# Designing a minibinder against a Synechococcus DUF3887 protein

A phenylalanine on a β-strand marks the heart of this site on the DUF3887 domain-containing protein from Synechococcus. Aliphatic neighbours extend it into a hydrophobic patch, bordered by acidic residues and a hydroxyl-rich loop.

Target sequence: MLLLAGPFGSFQQNALASEQSFRAIAALPAAKPTAATKLSDQAARDATDAILSAIQQRDANKRFSQFADELKQTSSPSMVQSTLQSLPELISWQITKVNSGLRNSTVSANLNTSSGSQAITLVLNNKGLLVAQLFDSKNQAATNVAKEFVKAISQGQFITARSYLSLDFQKELPPAALQRKWQELQRETGNFQRILNVTEAENTATSRLVLVETSFNRLSDSLFIILNANNQIIGVDFPTDAQPKPVR

Starting minibinder, 66 residues: MPFHFFKDFGLLRFVMEDFDDVEEAIEDLEEQLEEAEKSPDDSNDIEIIVLRRMLRIVRKELEKEQ

A model of the two together, with the target as the first chain:
């Protein structure tokens, strides 16, 4: 656990309790909302429809405007544009579940695309802005998930690629960081050419290791993808050594 | 050093599921690699690739702790 902030420095809220205590006593407890109003089910549906419509229209500026602040700060309109240009056509969608919570809402939808069906869950803050998106990979083979992840990043689809990661791993690997890691790899390997082979190599009780053998301009190398029991990606390893090799 | 954290996402945790500390992991992985490299056929090629990558990640972690 990183960021156990130094000895309680981040929790100075206790020092402010004296003023809030006087206000709380006077106002009665039930009347003081301390956070943004909970997003209604209809507002969550409307936000989801707007987000998916922007994807369908390939409207990168609209799509980016729908990101919550943290996601905006770790991505860019050009990254969104590159992702949208590479996606298969989004034909239609059906919202299947809405769960409104105190801090965020989740909306599940089935997407019908020109390349097939894909279930997705959107996490929205109380302003209806996108915090995260996550593909449902539970019933997919770990090798297929790893292959699709590498394929997405190779096509510049860093927002889509991140959707294969568990939500906790997404916090550790923002879109800009994923893009940078891929660019650093390619400075050493040359440009991506194709996926050569995908092999499930080793499992623990809780994790799966998949190797994605990849051909690059100057060499071939295996990208290591670690998945949890639900086939969400929880780890990646891209080589960073400068060992140029002739073609694979 | 600032970008070390990106390349170690998850693989170190995967390796360390089976070991109490980094030095134990290195010793065991080195033994496994030696055994895999003795095989004359190519059935161990994936195992060797995996073991070499794991050793590299764990050795980097040892350097940080020192």
């Amino acid at each position: 656990m990183l960021l156990l902030a130094g000895p309680f420095g981040s929790f100075q809220q206790n020092a402010l309790a004296s003023e809030q205590s006087f206000r709380a006593i006077a106002a009665l407890p039930a009347a003081k909302p301390t956070a943004a109003t909970k997003l209604s089910d209809q507002a969550a549906r409307d936000a989801t429809d707007a987000i998916l419509s922007a994807i369908q229209q390939r409207d990168a500026n609209k799509r980016f405007s729908q990101f919550a602040d943290e996601l905006k700060q770790t991505s860019s309109p050009s990254m969104v544009q590159s992702t949208l240009q590479s996606l298969p056509e989004l034909i239609s969608w059906q919202i299947t579940k809405v769960n409104s919570g105190l801090r965020n809402s989740t909306v599940s939808a089935n997407l019908n695309t020109s390349s097939g069906s894909q279930a997705i869950t959107l996490v929205l803050n109380n302003k209806g802005l996108l915090v995260a998106q996550l593909f449902d990979s539970k019933n997919q083979a770990a090798t297929n998930v790893a292959k699709e992840f590498v394929k997405a990043i190779s096509q510049g689809q860093f927002i889509t690629a991140r959707s294969y990661l568990s939500l906790d791993f997404q916090k550790e690997l923002p879109p800009a960081a994923l893009q940078r890691k891929w660019q650093e790899l390619q400075r050493e390997t040359g440009n991506f050419q194709r996926i050569l082979n995908v092999t499930e190599a080793e499992n623990t009780a809780t994790s799966r290791l998949v190797l994605v053998e990849t051909s690059f301009n100057r060499l071939s190398d295996s990208l290591f993808i670690i998945l949890n029991a639900n086939n969400q990606i929880i780890g990646v390893d891209f080589p960073t050594d400068a060992q140029p090799k002739p073609v694979r | 050093m600032p970008f070390h954290f990106f390349k170690d996402f998850g693989l170190l945790r995967f390796v360390m599921e089976d070991f109490d500390d980094v030095e134990e992991a290195i010793e065991d992985l080195e033994e496994q690699l030696e055994e895999a490299e003795k095989s004359p056929d190519d059935s161990n090629d994936i195992e060797i690739i995996v073991l070499r990558r794991m050793l590299r990640i764990v050795r980097k972690e040892l350097e940080k702790e020192q």

That phenylalanine, target Phe224, meets binder Leu11 in helix 1 and Ile49, Val50 and Arg53 in helix 3. Each candidate below is made from the current lead, the best design up to that point, and compared with it. All structures and effects are computed predictions, and none has been confirmed by experiment.

## 1. p.Glu17Pro and p.Ile46Leu

Together, p.Glu17Pro and p.Ile46Leu are predicted to weaken binding sharply. Binder Glu17, in helix 1, hydrogen-bonds to target Thr204, Thr206 and Ser207, while Ile46 in helix 3 only grazes the surface. The candidate cannot be placed reliably. Proline would forfeit those bonds and may distort the helix, though its effect is not isolated.

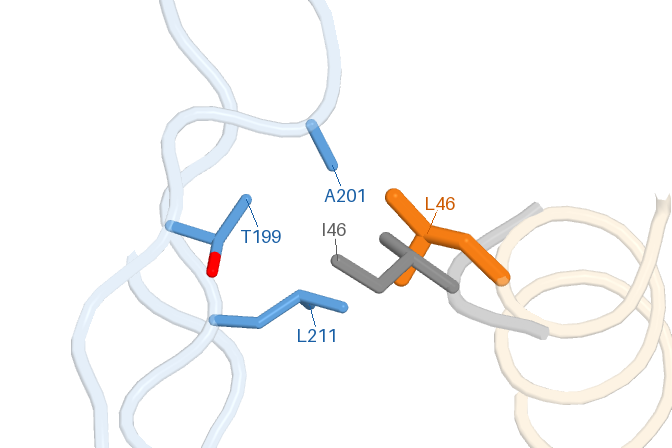
The p.Ile46Leu substitution near target Thr199, Ala201 and Leu211, with the old side chain gray, the new one orange and target residues blue. Throughout, dashed lines are the polar contacts of just the one model drawn; some don't hold up in repeat predictions, and the text doesn't count them.

## 2. p.Val50Phe and p.Arg53Thr

Predicted affinity is much lower with p.Val50Phe and p.Arg53Thr. Binder Val50 rests against target Leu209, Leu211 and Phe224, and binder Arg53 forms salt bridges with target Asp221 and Asp237. No dependable pose emerges, but phenylalanine may overfill the valine's space, and threonine cannot make the bridges.

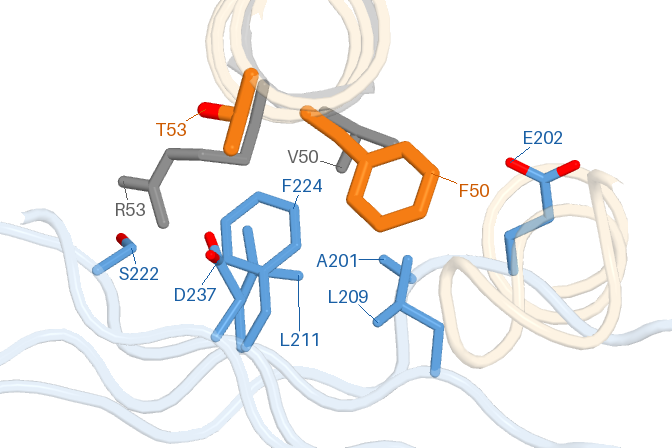
The p.Val50Phe and p.Arg53Thr substitutions, overlaid on the earlier pose near target Leu209, Leu211, Phe224 and Asp237.

## 3. p.Lys7Thr and p.Phe9Glu

The pair p.Lys7Thr and p.Phe9Glu is expected to hurt badly. In the binder's N-terminal loop, Lys7 touches target Thr240, while Phe9 lies against target Phe169 and Glu172 and shares a backbone hydrogen bond with Val236. The new arrangement is uncertain. Trading an aromatic ring for a negative charge beside Glu172 is a plausible cause.

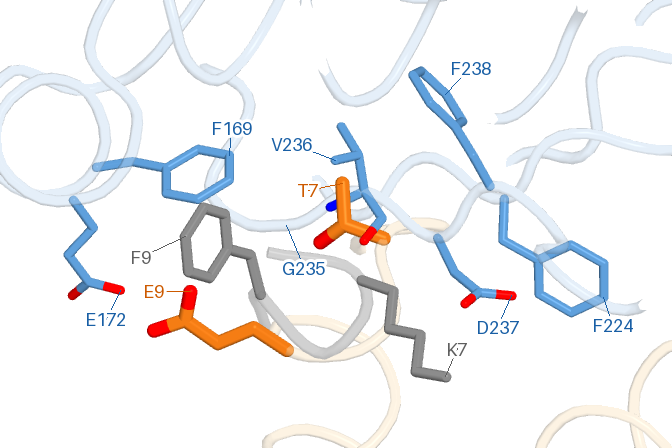
The p.Lys7Thr and p.Phe9Glu substitutions, overlaid on the earlier pose near target Phe169, Glu172 and Val236.

## 4. p.Phe3Asp and p.Arg53Val

Combining p.Phe3Asp with p.Arg53Val is predicted to be neutral, so the current lead stays. Binder loop position 3 loses its contact with target Arg180. Binder Val53 gives up the salt bridges but still meets target Phe224 and Pro239. The pose shifts, bringing binder Leu11 against target Leu209 and binder Phe14 against target Arg208, which may compensate.

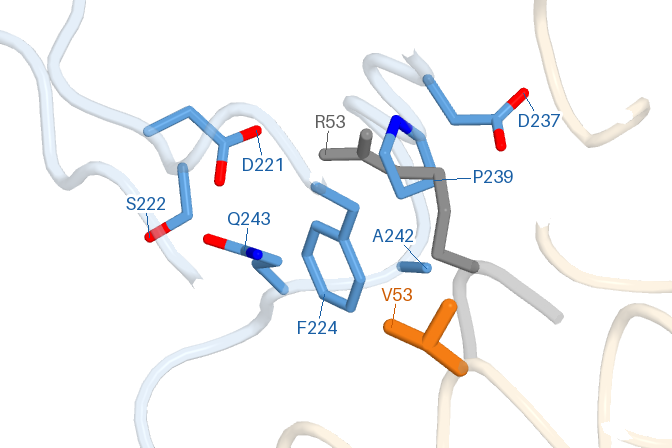
The p.Arg53Val substitution among target Asp221, Phe224, Asp237 and Pro239.

## 5. p.Arg56Gln

With p.Arg56Gln, predicted affinity is essentially unchanged, and the substitution is not kept. In binder helix 3, Arg56 forms a salt bridge with target Asp241, which glutamine merely brushes. Binder Arg53 also loses its links to target Asp221 and the Ser222 backbone, suggesting that these polar contacts contribute little here.

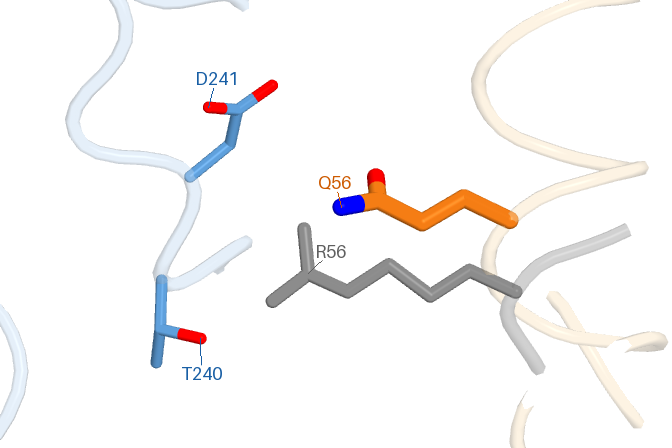
The p.Arg56Gln substitution beside target Thr240 and Asp241.

## 6. p.Arg53Tyr

On its own, p.Arg53Tyr is predicted to diminish binding. The binder's flexible arginine lies along target Phe224 and Pro239 while reaching nearby aspartates, whereas tyrosine yields no trustworthy pose. Since valine is tolerated in candidate 4, the rigid ring's bulk seems a likelier problem than the lost charge.

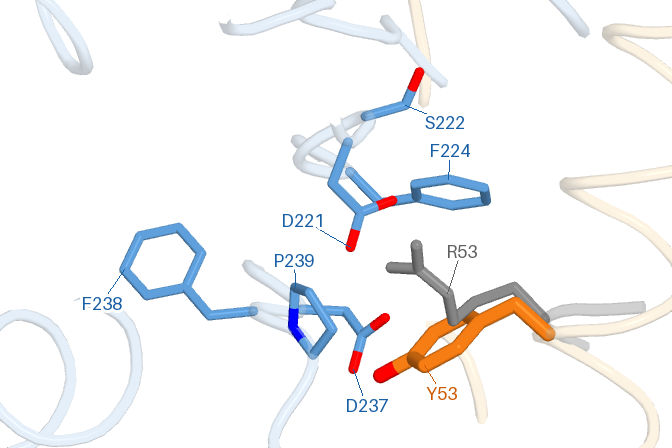
The p.Arg53Tyr substitution, overlaid on the earlier pose near target Asp221, Phe224, Asp237 and Pro239.

## 7. p.Lys7Gln

The substitution p.Lys7Gln is expected to make little difference and is not carried forward. Both side chains at this binder loop position rest against target Thr240, so the contact apparently needs no positive charge.

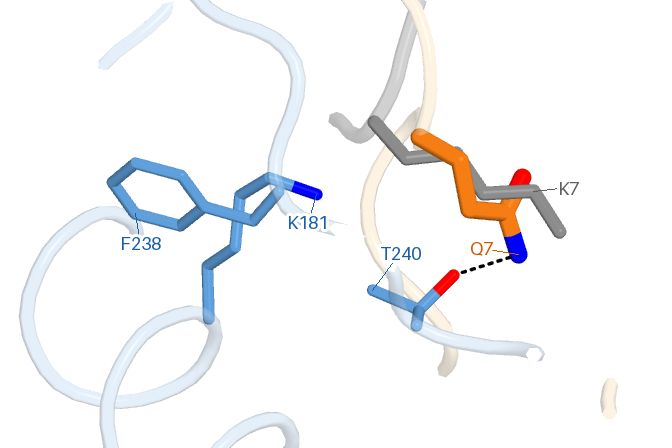
The p.Lys7Gln substitution near target Lys181, Phe238 and Thr240.

## 8. p.Lys7Trp and p.Gly10Phe

Introducing p.Lys7Trp with p.Gly10Phe is predicted to be deleterious. In the binder loop, Lys7 meets target Thr240, and Gly10 skims target Ile226, Ile234 and Gly235. The candidate's placement is unresolved. There may be no room for a ring where glycine sits, although tryptophan could also contribute.

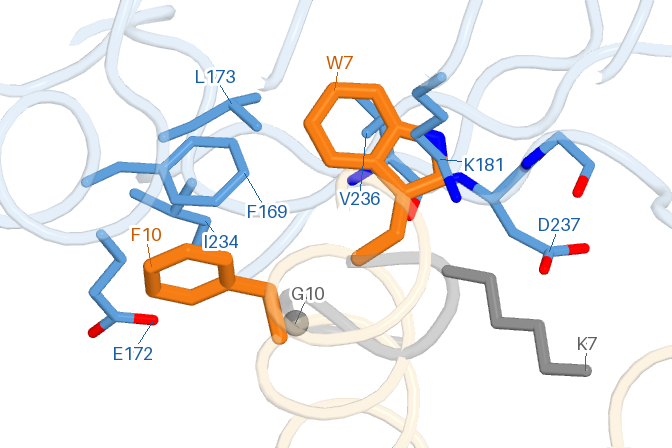
The p.Lys7Trp and p.Gly10Phe substitutions, overlaid on the earlier pose near target Phe169, Lys181, Ile234 and Val236.

## 9. p.Phe6Ile and p.Phe14Leu

Predicted affinity is lower with p.Phe6Ile and p.Phe14Leu. Binder loop position 6 loses its contacts with target Ala177 and Lys181. In helix 1, Phe14 nestles among target Glu202, Thr204, Ser207, Leu209 and Ile226, where the smaller leucine makes only glancing contact. The pose shifts, and binder Glu17 loses its bond to target Ser207. Poorer packing at either position could explain the decline.

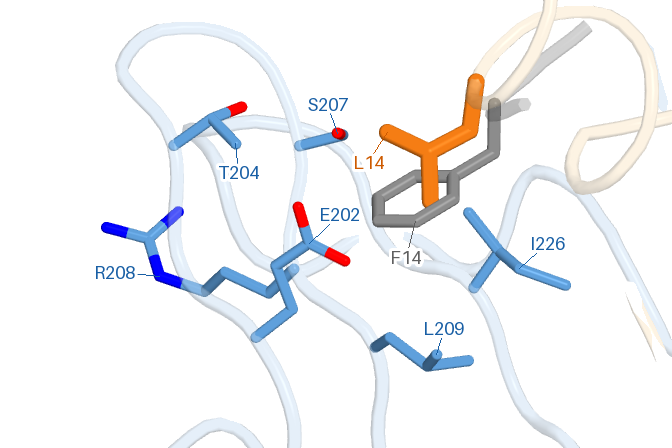
The p.Phe14Leu substitution among target Glu202, Thr204, Ser207, Leu209 and Ile226.

## 10. p.Arg53Trp and p.Arg56Lys

The candidate carrying p.Arg53Trp and p.Arg56Lys has far lower predicted affinity. The binder's original arginines pair with target Asp221, Asp237 and Asp241, and their replacements give no reliable complex. Lysine preserves the charge, so suspicion falls on the bulky tryptophan, echoing tyrosine at that position.

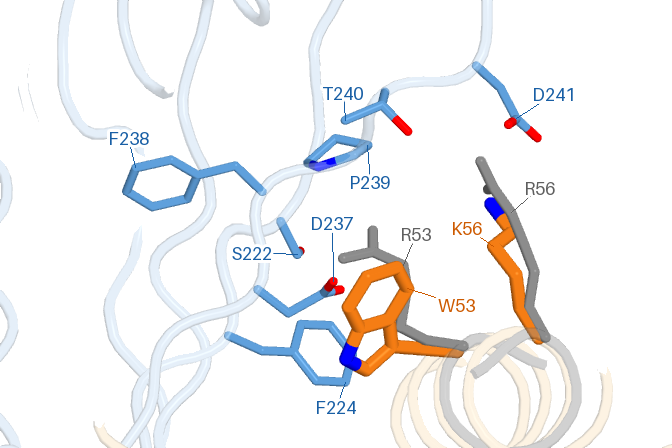
The p.Arg53Trp and p.Arg56Lys substitutions, overlaid on the earlier pose near target Phe224, Asp237, Pro239 and Asp241.

## 11. p.Ile46Thr and p.Glu65Arg

Together, p.Ile46Thr and p.Glu65Arg are predicted to strengthen binding, and both enter the current lead. In binder helix 3, Thr46 grazes target Ala201 and Leu211 much as isoleucine does, and position 65 has no lasting contact before or after. The contacts do not explain the gain.

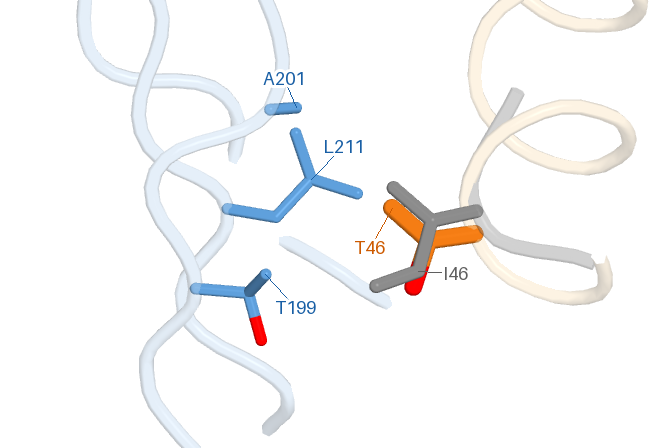
The p.Ile46Thr substitution near target Thr199, Ala201 and Leu211.

## 12. p.Phe14Ser and p.Thr46Leu

Pairing p.Phe14Ser with p.Thr46Leu is predicted to be strongly deleterious. Binder Phe14 lies against target Glu202, Asn203, Thr204, Ser207 and Leu209, whereas Thr46 is peripheral. The pose becomes uncertain, probably because serine cannot fill the ring's space. Leu46 also appears in candidate 1, however, and may share responsibility.

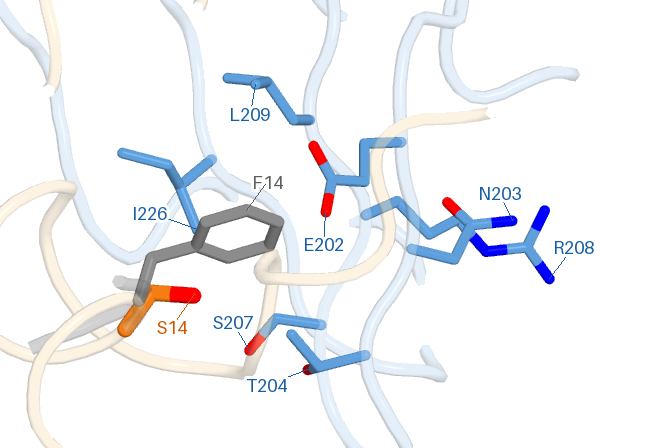
The p.Phe14Ser substitution, overlaid on the earlier pose near target Glu202, Thr204, Ser207 and Leu209.

## 13. p.Lys7Phe and p.Gln32Arg

The pair p.Lys7Phe and p.Gln32Arg is expected to help, and this candidate becomes the current lead. Neither binder position holds a stable contact in the preceding lead. In a shifted pose, Phe7 settles against target Lys181 and Val236, Arg32 in helix 2 forms a salt bridge with target Glu202, and binder Phe14 reaches target Arg208. Added nonpolar contact and charge pairing may both contribute.

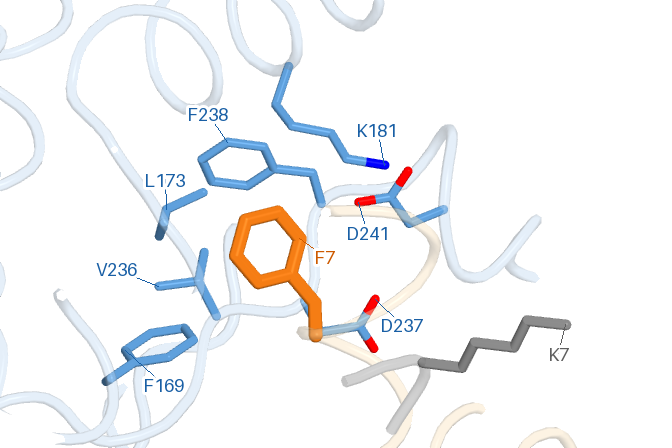
The p.Lys7Phe substitution near target Leu173, Lys181, Val236 and Phe238, with the old binder overlaid on the new pose.

## 14. p.Arg32Gln and p.Arg56Glu

Applying p.Arg32Gln and p.Arg56Glu is predicted to diminish binding greatly. Binder position 32 loses its bridge to target Glu202, and the pose shifts, parting binder Phe7 from target Lys181 and Val236. Binder position 56 has no persistent contact in either design. Both substitutions make the binder more negative, which may suit this acidic site poorly.

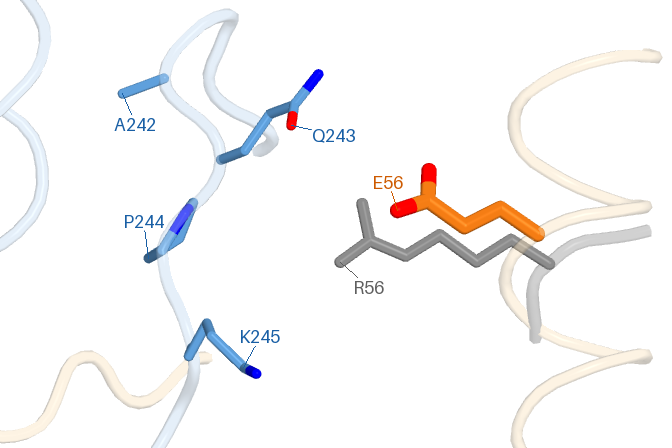
The p.Arg56Glu substitution near target Ala242, Gln243, Pro244 and Lys245.

## 15. p.Gly10Tyr and p.Phe14Ser

With p.Gly10Tyr and p.Phe14Ser, predicted affinity is much lower. Binder Gly10 lightly touches target Ile226 and Gly235, while Phe14 fits against the target stretch from Glu202 to Leu209. No credible pose results. Tyrosine may crowd one spot while serine leaves a gap at the other.

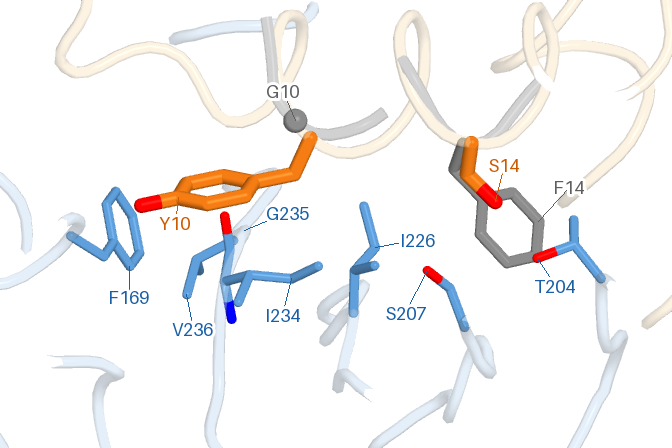
The p.Gly10Tyr and p.Phe14Ser substitutions, overlaid on the earlier pose near target Thr204, Ser207, Ile226 and Gly235.

## 16. p.Glu17Asp and p.Arg32Tyr

The combination of p.Glu17Asp and p.Arg32Tyr is expected to hurt severely. Binder Glu17 bonds to target Thr204, Thr206 and Ser207, and Arg32 pairs with target Glu202. The new geometry is in doubt, but the shorter aspartate may not reach the hydroxyls, and tyrosine cannot form a salt bridge.

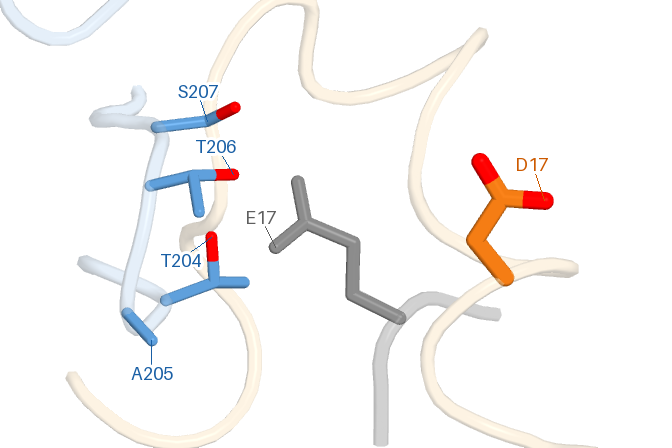
The p.Glu17Asp substitution, overlaid on the earlier pose near target Thr204, Ala205, Thr206 and Ser207.

## 17. p.Phe14Gln

By itself, p.Phe14Gln is predicted to weaken binding drastically. The binder's ring contacts target Glu202 through Thr204, Ser207 through Leu209, and Ile226, and glutamine leaves no convincing complex. This candidate isolates position 14 and suggests that the niche needs a broad nonpolar side chain despite its polar rim.

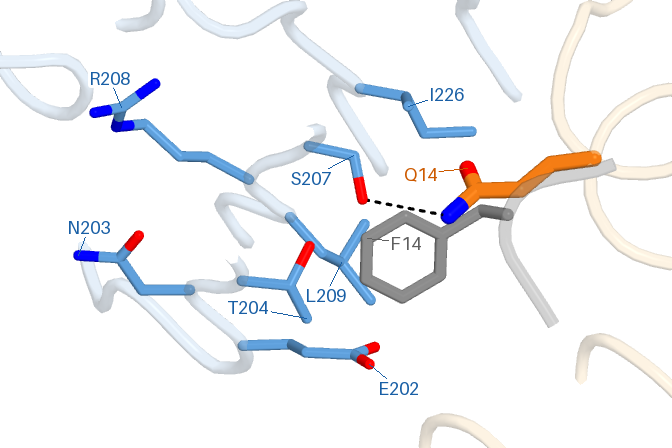
The p.Phe14Gln substitution, overlaid on the earlier pose near target Glu202, Arg208, Leu209 and Ile226.

## 18. p.Asp8Ser

The substitution p.Asp8Ser is predicted to boost binding and is kept. Asp8 in the binder loop sits close to the like charge of target Asp237, and serine replaces that probable repulsion with a hydrogen bond. The loop also seems to seat better: binder Phe5 gains contact with target Thr240, and Phe7 gains a backbone hydrogen bond with target Phe238.

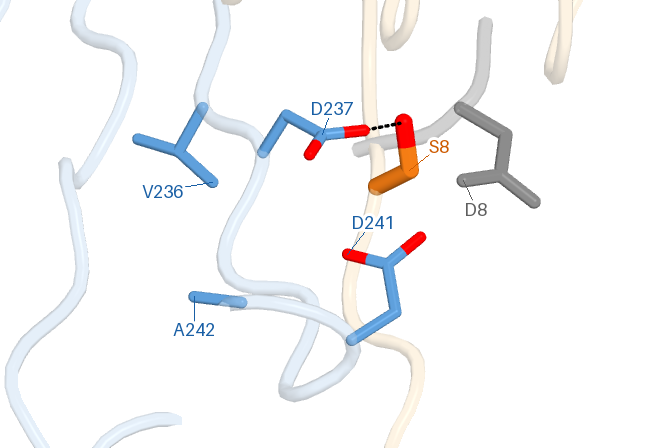
The p.Asp8Ser substitution near target Val236, Asp237 and Asp241.

## The final design and what the target wants

Candidate 18 is the best overall, with far higher predicted affinity than the start. It carries p.Lys7Phe, p.Asp8Ser, p.Gln32Arg, p.Ile46Thr and p.Glu65Arg.

Final sequence: MPFHFFFSFGLLRFVMEDFDDVEEAIEDLEERLEEAEKSPDDSNDTEIIVLRRMLRIVRKELEKRQ

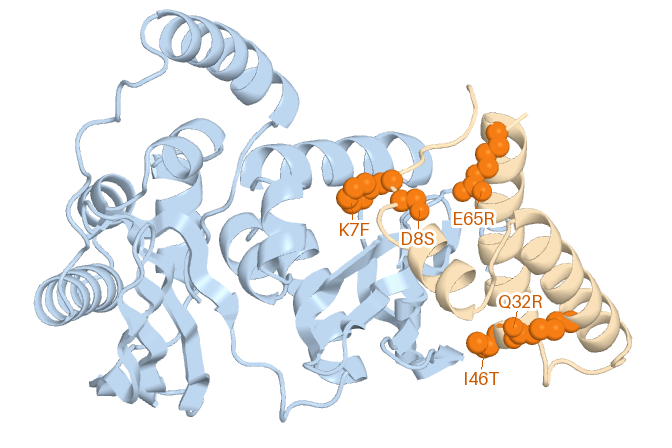
The whole final complex, with the target pale blue, the binder pale orange and side chains that differ from the start as orange spheres.

The predictions favor a hydrophobic core in which binder Leu11, Ile49 and Val50 cover target Phe224, and binder Phe14 fills the niche beside target Leu209. In the binder loop, they favor phenylalanines at positions 7 and 9 and a small, neutral hydrogen-bonding residue at 8. Around the edge, they favor binder Glu17 facing the target's hydroxyl-rich loop and Arg32 facing target Glu202. Single substitutions support the choices at positions 8 and 14, while the others rest on paired changes or modelled contacts.

Binder position 53 accepts arginine or, in one paired candidate, valine, and position 56 tolerates glutamine. The predictions argue against aromatic rings at 53, smaller or polar residues at 14, and an acid at 8 next to target Asp237. Less directly, they discourage bulky side chains at binder positions 10 and 50 and added negative charge facing the target's acidic border.